# Mutating a helical minibinder against a putative serine acetyltransferase

The target was a putative serine acetyltransferase from Enterococcus sp. 5H, possibly a single domain of the full protein.

Target sequence: MPLGASTNINESVVSRYVVAEYRFGNWVHTTCPSFIKRPLWAAYRILNLFTRLVTTCEVPATATIGPGLRLDHNGNGIVIHQEAVIGSNARIFHQVTLGVNSFAGNDNYGPPRLGNNVYIGAGAKLIGNITVGDNVRIGANAVVTRDIPSNSVAVGVPAVVRPIRDGE

The site was a helical surface of mostly hydrophobic side chains, interspersed with arginines. The starting design was an 85-residue minibinder that met it with three helices.

Starting sequence: GDEDIEDLAEELEELLQDDDIDPVEFLARVAKILEALIKVFEKFEETIDDPEVKEDIKLIIQAIQAQLQHVKRAYDRARRRRRRR

Predicted complex (target, then binder):
């Protein structure tokens, strides 16, 4: 079996559509002139209802996400907090959560903020007021509750962080 | 117009919660909503100069058109099963 046949669906039309919908919603939320904002926001809400029913993907229009976002496997089960910040060229697999720590005190409450070129493996949970640097790889099903410096790999539950090695 | 799409968004929310709606009527109303949505995005796309944004809007329109075709086929099947009375 050719290698590409099993992974070609990672950039499916559905995954590209979910990103396009987010970009439209975010533009309406942040930039759109006020005189056309209400009807365009209504249109976005219609699209988003169908998308959430079909994919279960939740990438809110209010999240701040840089260009080049790629979602794998239609974004199925992805849940991104409404105030999350993600830099450019992020790649996020299915079942990833970027969320808050519901038990944090006021000083530590907040969603994750991620830098550029972050790779987040399937099922990883990034929880709380944490900062993830640039060029970070987060392993599948990792549970990240602490800051991750740039140029790092994080794996496991709880995640253990190490520098990226040459050749990785 | 602007009131039409806002009203249709509320209608969709009501349709999704209506357990007793006739399936033929449900499909007809969903098709109407999708047709209106296409027109909103087609009009919006005409005003956009940025080619990256234009491409995103085209992808959105294509997705809506695909769903509309599915709904129309389902509508036709449901209507045929309900003979004229």
């Amino acid at each position: 079996m050719p290698l590409g046949a099993s992974t070609n669906i990672n950039e499916s039309v559905v995954s590209r559509y979910v990103v396009a919908e987010y970009r439209f919603g975010n533009w309406v939320h942040t930039t759109c002139p006020s005189f056309i904002k209400r009807p365009l926001w209504a249109a976005y809400r219609i699209l988003n209802l169908f998308t959430r029913l079909v994919t279960t993907c939740e990438v809110p229009a209010t999240a701040t996400i840089g260009p080049g976002l790629r979602l794998d496997h239609n974004g199925n089960g992805i849940v991104i907090h409404q105030e999350a910040v993600i830099g450019s060229n992020a790649r996020i697999f299915h079942q990833v959560t970027l969320g808050v720590n519901s038990f944090a005190g006021n000083d530590n409450y907040g969603p994750p903020r991620l830098g550029n070129n972050v790779y987040i493996g399937a099922g990883a949970k990034l929880i709380g007021n944490i900062t993830v640097g640039d060029n970070v790889r987060i392993g599948a099903n990792a549970v990240v509750t602490r800051d991750i410096p740039s140029n790092s790999v994080a794996v496991g539950v709880p995640a253990v962080v190490r520098p990226i090695r040459d050749g990785e | 117009g602007d009131e039409d799409i806002e009203d249709l968004a509320e209608e969709l929310e009501e349709l999704l919660q209506d357990d007793d709606i006739d399936p033929v009527e449900f499909l007809a109303r969903v098709a109407k909503i999708l047709e209106a949505l296409i027109k909103v995005f087609e009009k919006f796309e005409e005003t956009i100069d940025d080619p990256e944004v234009k491409e995103d809007i085209k992808l959105i329109i294509q997705a809506i058109q695909a769903q509309l075709q599915h709904v129309k086929r389902a509508y036709d099947r449901a209507r045929r099963r309900r003979r004229r009375r």

Binder helix 1 lay along the target stretch from Arg38 to Phe50. Helix 2 shared that stretch and reached target Phe24 and Trp27, while helix 3 mainly faced target Arg16 through Phe24. Every structure and binding effect here was computed rather than measured, and is presumably a reasonable guess.

## Trial 1: valine in place of Leu37

Binder Leu37, on helix 2, rested against target Ala43, Ile46 and Leu47. With valine there, the design was predicted to bind worse, and the starting design remained the running best. The variant could not be placed reliably on the target. Valine's shorter side chain may have fallen short of this hydrophobic patch.

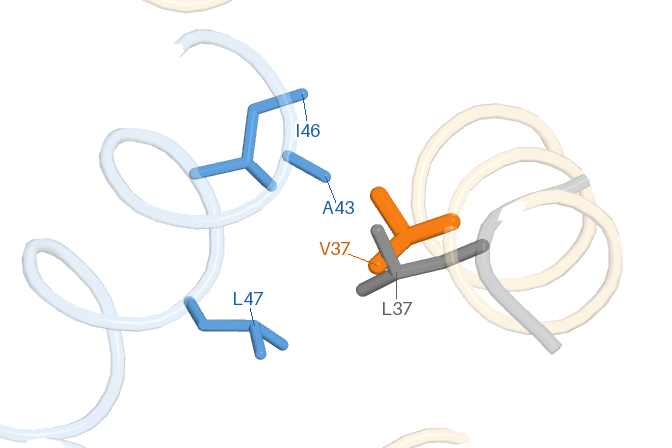
Valine in place of binder Leu37 near target Ala43, Ile46 and Leu47, with the old side chain gray, the new one orange and target residues blue. Each close-up shows one of several predicted models, with close polar atoms joined by dashes; the description keeps to bonds found in a majority of the models.

## Trial 2: phenylalanine in place of Val40

Binder Val40, also on helix 2, only grazed target Leu40 and Ala43. Predicted binding was far stronger with phenylalanine, and this variant became the running best. The ring packed against both residues and reached target Pro39, probably filling hydrophobic space that valine had left open.

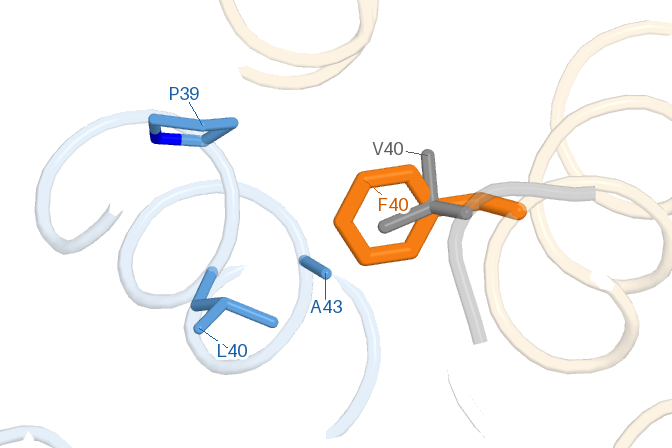
Phenylalanine in place of binder Val40, with target Pro39, Leu40 and Ala43.

## Trial 3: alanine in place of Leu12, phenylalanine in place of Leu16

On binder helix 1, Leu12 touched target Ile46, Leu49 and Phe50, while binder Leu16 touched target Leu49. The double mutant scored above the running best, so both mutations were carried forward.

Binder Ala12 only brushed target Leu49, but binder Phe16 spread across target Leu49, Phe50 and Leu53. Binder Ile5 also picked up target Ala42. Moving bulk one turn along the helix may have seated it better, though neither mutation could be credited alone.

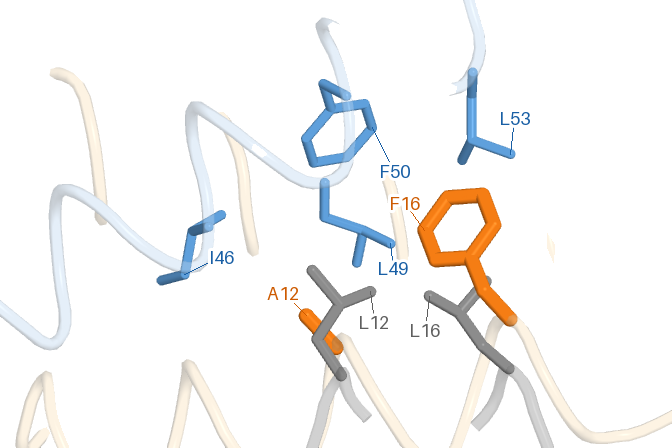
Alanine in place of binder Leu12 and phenylalanine in place of Leu16, with target Ile46, Leu49, Phe50 and Leu53.

## Trial 4: methionine in place of Phe41, threonine in place of Ile60

Binder Phe41, on helix 2, contacted target Phe24, Ala43 and Leu47. Binder Ile60, on helix 3, met target Tyr17, Ala20, Phe24 and Leu47. Together, the mutations made predicted binding far weaker and were dropped. No dependable arrangement of the complex emerged. Removing a ring and introducing a small polar side chain plausibly eroded the shared packing around target Phe24 and Leu47.

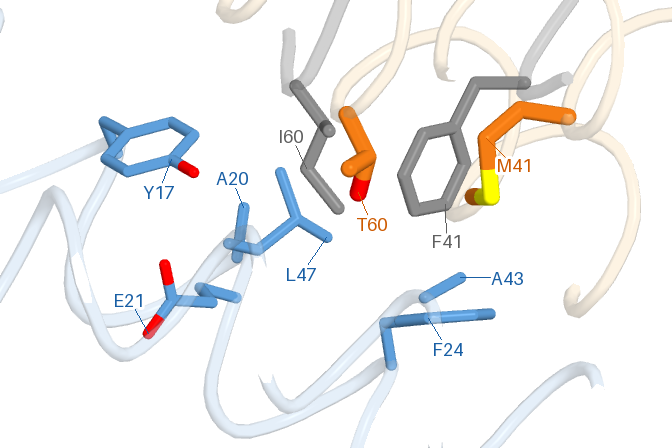
Methionine in place of binder Phe41 and threonine in place of Ile60, with target Tyr17, Ala20, Phe24, Ala43 and Leu47.

## Trial 5: lysine in place of Leu34, methionine in place of Ile60

Binder Leu34, on helix 2, leaned on target Phe50, and binder Ile60 sat among target Tyr17, Ala20, Phe24 and Leu47. This pair scored far below the running best and was set aside.

Binder Lys34 still touched target Phe50, but binder Met60 and Leu37 both lacked the earlier contact with target Leu47. A charge beside a hydrophobic surface could have been costly, although this trial alone could not separate the mutations.

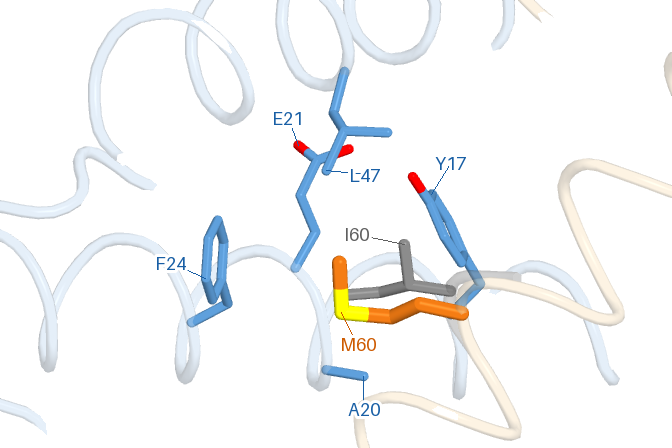
Methionine in place of binder Ile60, with target Tyr17, Ala20, Glu21, Phe24 and Leu47.

## Trial 6: valine in place of Phe16

Binder Phe16 covered target Leu49, Phe50 and Leu53. Valine left predicted binding about the same, and the running best kept phenylalanine. The smaller residue held on to target Leu49 and Leu53 but lost Phe50, suggesting that neither the ring nor that contact was essential here.

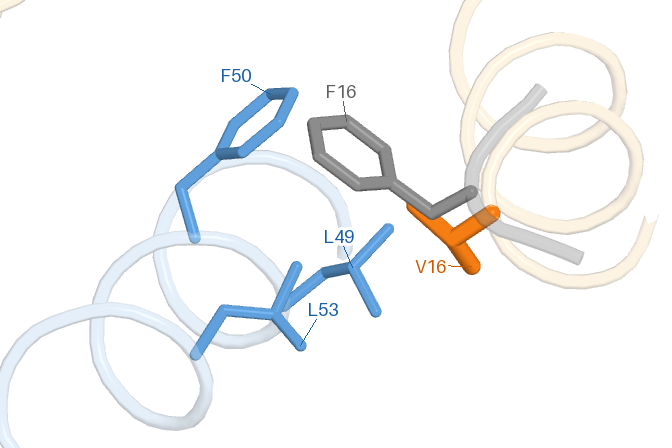
Valine in place of binder Phe16, with target Leu49, Phe50 and Leu53.

## Trial 7: isoleucine in place of Glu13, proline in place of Leu34

Binder Glu13, on helix 1, formed a salt bridge with target Arg45, and binder Leu34 contacted target Phe50. The variant was predicted to bind far worse and was discarded. Its placement was too uncertain to read contacts from. Isoleucine cannot form a salt bridge and proline tends to disrupt helices, so either or both could have been responsible.

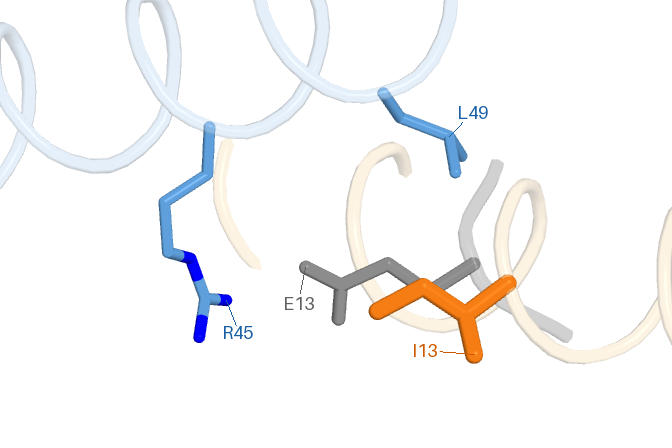
Isoleucine in place of binder Glu13, with target Arg45 and Leu49.

## Trial 8: alanine in place of Ile5

Near the start of helix 1, binder Ile5 nestled among target Pro39, Ala42, Ala43 and Ile46. Alanine scored far below the running best and was not kept. No trustworthy bound model resulted. A lone methyl group was probably too small to anchor this end of the helix.

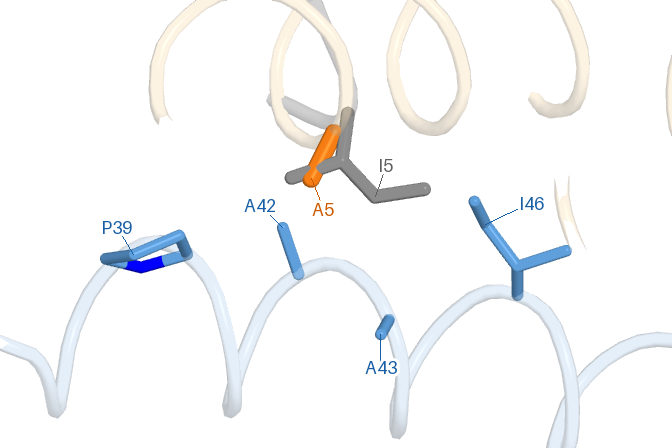
Alanine in place of binder Ile5, with target Pro39, Ala42, Ala43 and Ile46.

## Trial 9: methionine in place of Ile5, aspartate in place of Glu6

Binder Ile5 occupied that same patch, while its neighbor Glu6 touched target Ala42 and formed a salt bridge with target Arg38. Predicted binding was far weaker for the pair, and the running best stood.

Binder Met5 retained only target Pro39 and Ala43. Binder Asp6 kept the salt bridge but lost target Ala42, while binder Ala12 gained target Ile46. Sparser packing at the start of the helix was a likely cause, with each mutation's share unresolved.

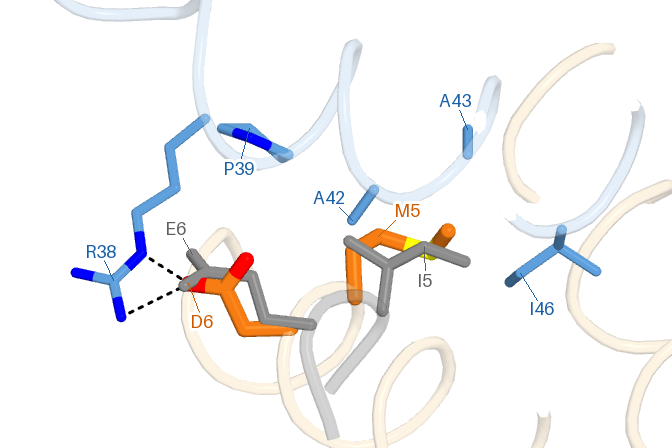
Methionine in place of binder Ile5 and aspartate in place of Glu6, with target Arg38, Pro39, Ala42, Ala43 and Ile46.

## Trial 10: phenylalanine in place of Leu37

Binder Leu37 lay against target Ala43, Ile46 and Leu47. With phenylalanine, the design was predicted to bind far worse, so leucine stayed. The bound arrangement was uncertain, but a rigid ring may have been too bulky for this central position.

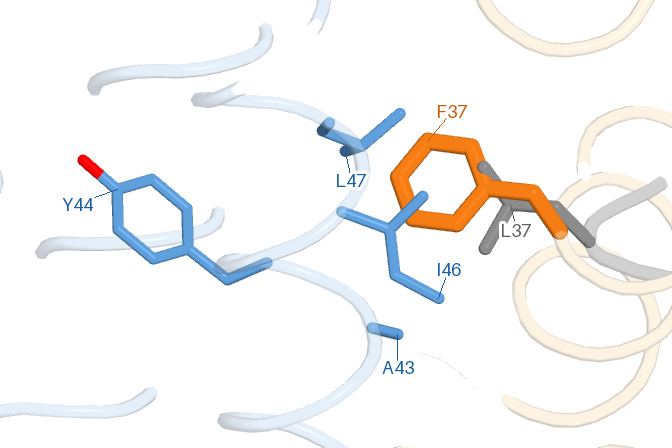
Phenylalanine in place of binder Leu37, overlaid on the earlier design's pose, with target Ala43, Tyr44, Ile46 and Leu47.

## Trial 11: phenylalanine in place of Ile5, lysine in place of Leu37

Binder Ile5 and Leu37 both touched target Ala43 and Ile46, from neighboring helices. Their joint replacement scored far below the running best and was dropped. The complex could not be modelled with confidence. Crowding by the ring, burial of lysine's charge, or both might have accounted for the loss.

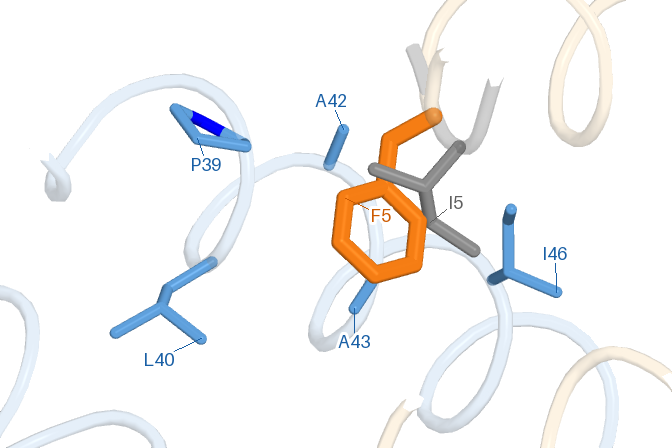
Phenylalanine in place of binder Ile5, with target Pro39, Leu40, Ala42, Ala43 and Ile46.

## Trial 12: leucine in place of Ile5

This mutation exchanged binder Ile5, which contacted target Pro39, Ala42, Ala43 and Ile46, for its isomer. Predicted binding was weaker, and isoleucine was retained.

Binder Leu5 touched only target Pro39, which also gained binder Asp2 as a partner and lost binder Phe40. Since size was unchanged, isoleucine's branching close to the backbone probably mattered to the fit.

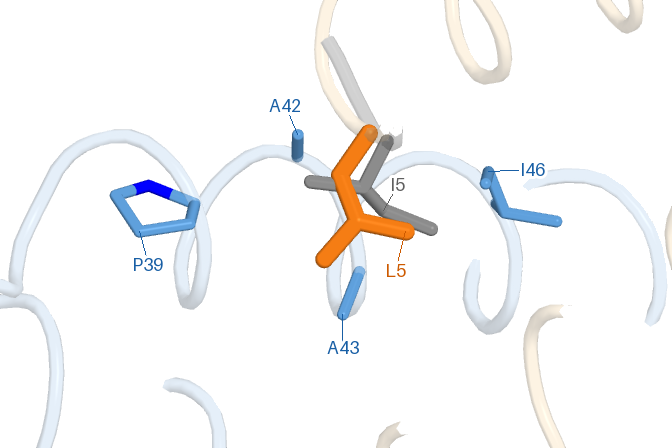
Leucine in place of binder Ile5, with target Pro39, Ala42, Ala43 and Ile46.

## Trial 13: methionine in place of Ile60

Binder Ile60, in contact with target Tyr17, Ala20, Phe24 and Leu47, was now mutated alone. Methionine scored about level with the running best and was not adopted. It preserved those contacts, apparently flexing to fit the same space. This pointed to binder Lys34, alone or in combination with Met60, as the likely problem in trial 5.

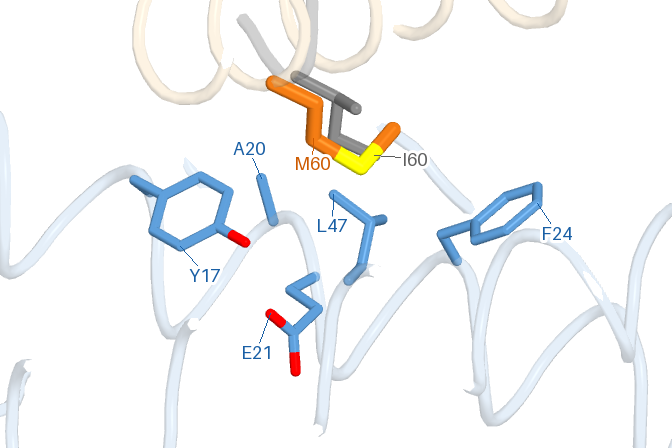
Methionine in place of binder Ile60, with target Tyr17, Ala20, Glu21, Phe24 and Leu47.

## Trial 14: methionine in place of Leu37

Here an unbranched side chain replaced binder Leu37 over target Ala43, Ile46 and Leu47. Predicted binding was essentially unchanged, and the running best kept leucine. Methionine reached the same residues, probably because it offered the length valine lacked without phenylalanine's rigid bulk.

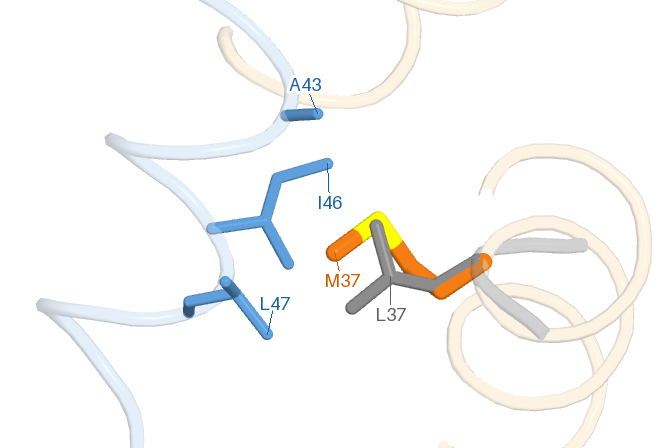
Methionine in place of binder Leu37, with target Ala43, Ile46 and Leu47.

## Trial 15: leucine in place of Val53

Binder Val53, on helix 3, had no consistent contact with the target. The leucine variant was predicted to bind better and became the running best. Its longer side chain reached target Trp27, and binder Asp56 gained a contact with target Arg23. The benefit likely came from extending the hydrophobic interface at its edge.

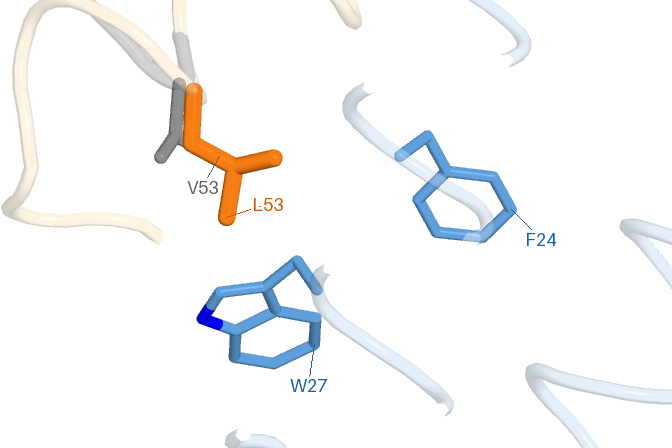
Leucine in place of binder Val53, with target Phe24 and Trp27.

## The final design

The best design overall came from trial 15 and was predicted to bind far better than the start, with a confidently modelled interface. It carried alanine in place of Leu12, phenylalanine in place of both Leu16 and Val40, and leucine in place of Val53.

Final sequence: GDEDIEDLAEEAEELFQDDDIDPVEFLARVAKILEALIKFFEKFEETIDDPELKEDIKLIIQAIQAQLQHVKRAYDRARRRRRRR

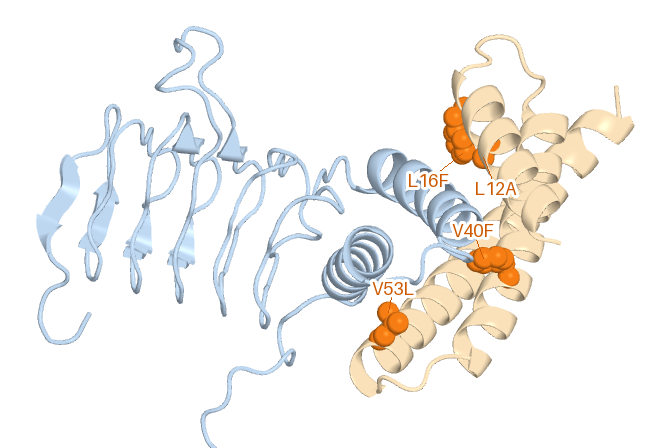
The whole final complex, with the target pale blue, the binder pale orange and side chains that differ from the start as orange spheres.

## What this target wants from a binder

The predictions favored closely fitted hydrophobic packing on the target helix from Pro39 to Leu47. In the binder, that meant isoleucine at position 5, leucine or methionine at 37, and phenylalanine at 40. At the edges, they favored binder Leu53 against target Trp27, and binder Ala12 paired with phenylalanine or valine at 16.

Around target Phe24, binder position 60 accepted isoleucine or methionine. Binder Phe41, Leu34 and the salt-bridging Glu6 and Glu13 also stayed in the interface, but were mutated only in pairs, leaving their individual importance uncertain.

The predictions disfavored alanine or leucine at binder position 5 and valine or phenylalanine at 37. More tentatively, the paired mutations argued against polar or charged side chains on the binder's hydrophobic face, and against proline within helix 2.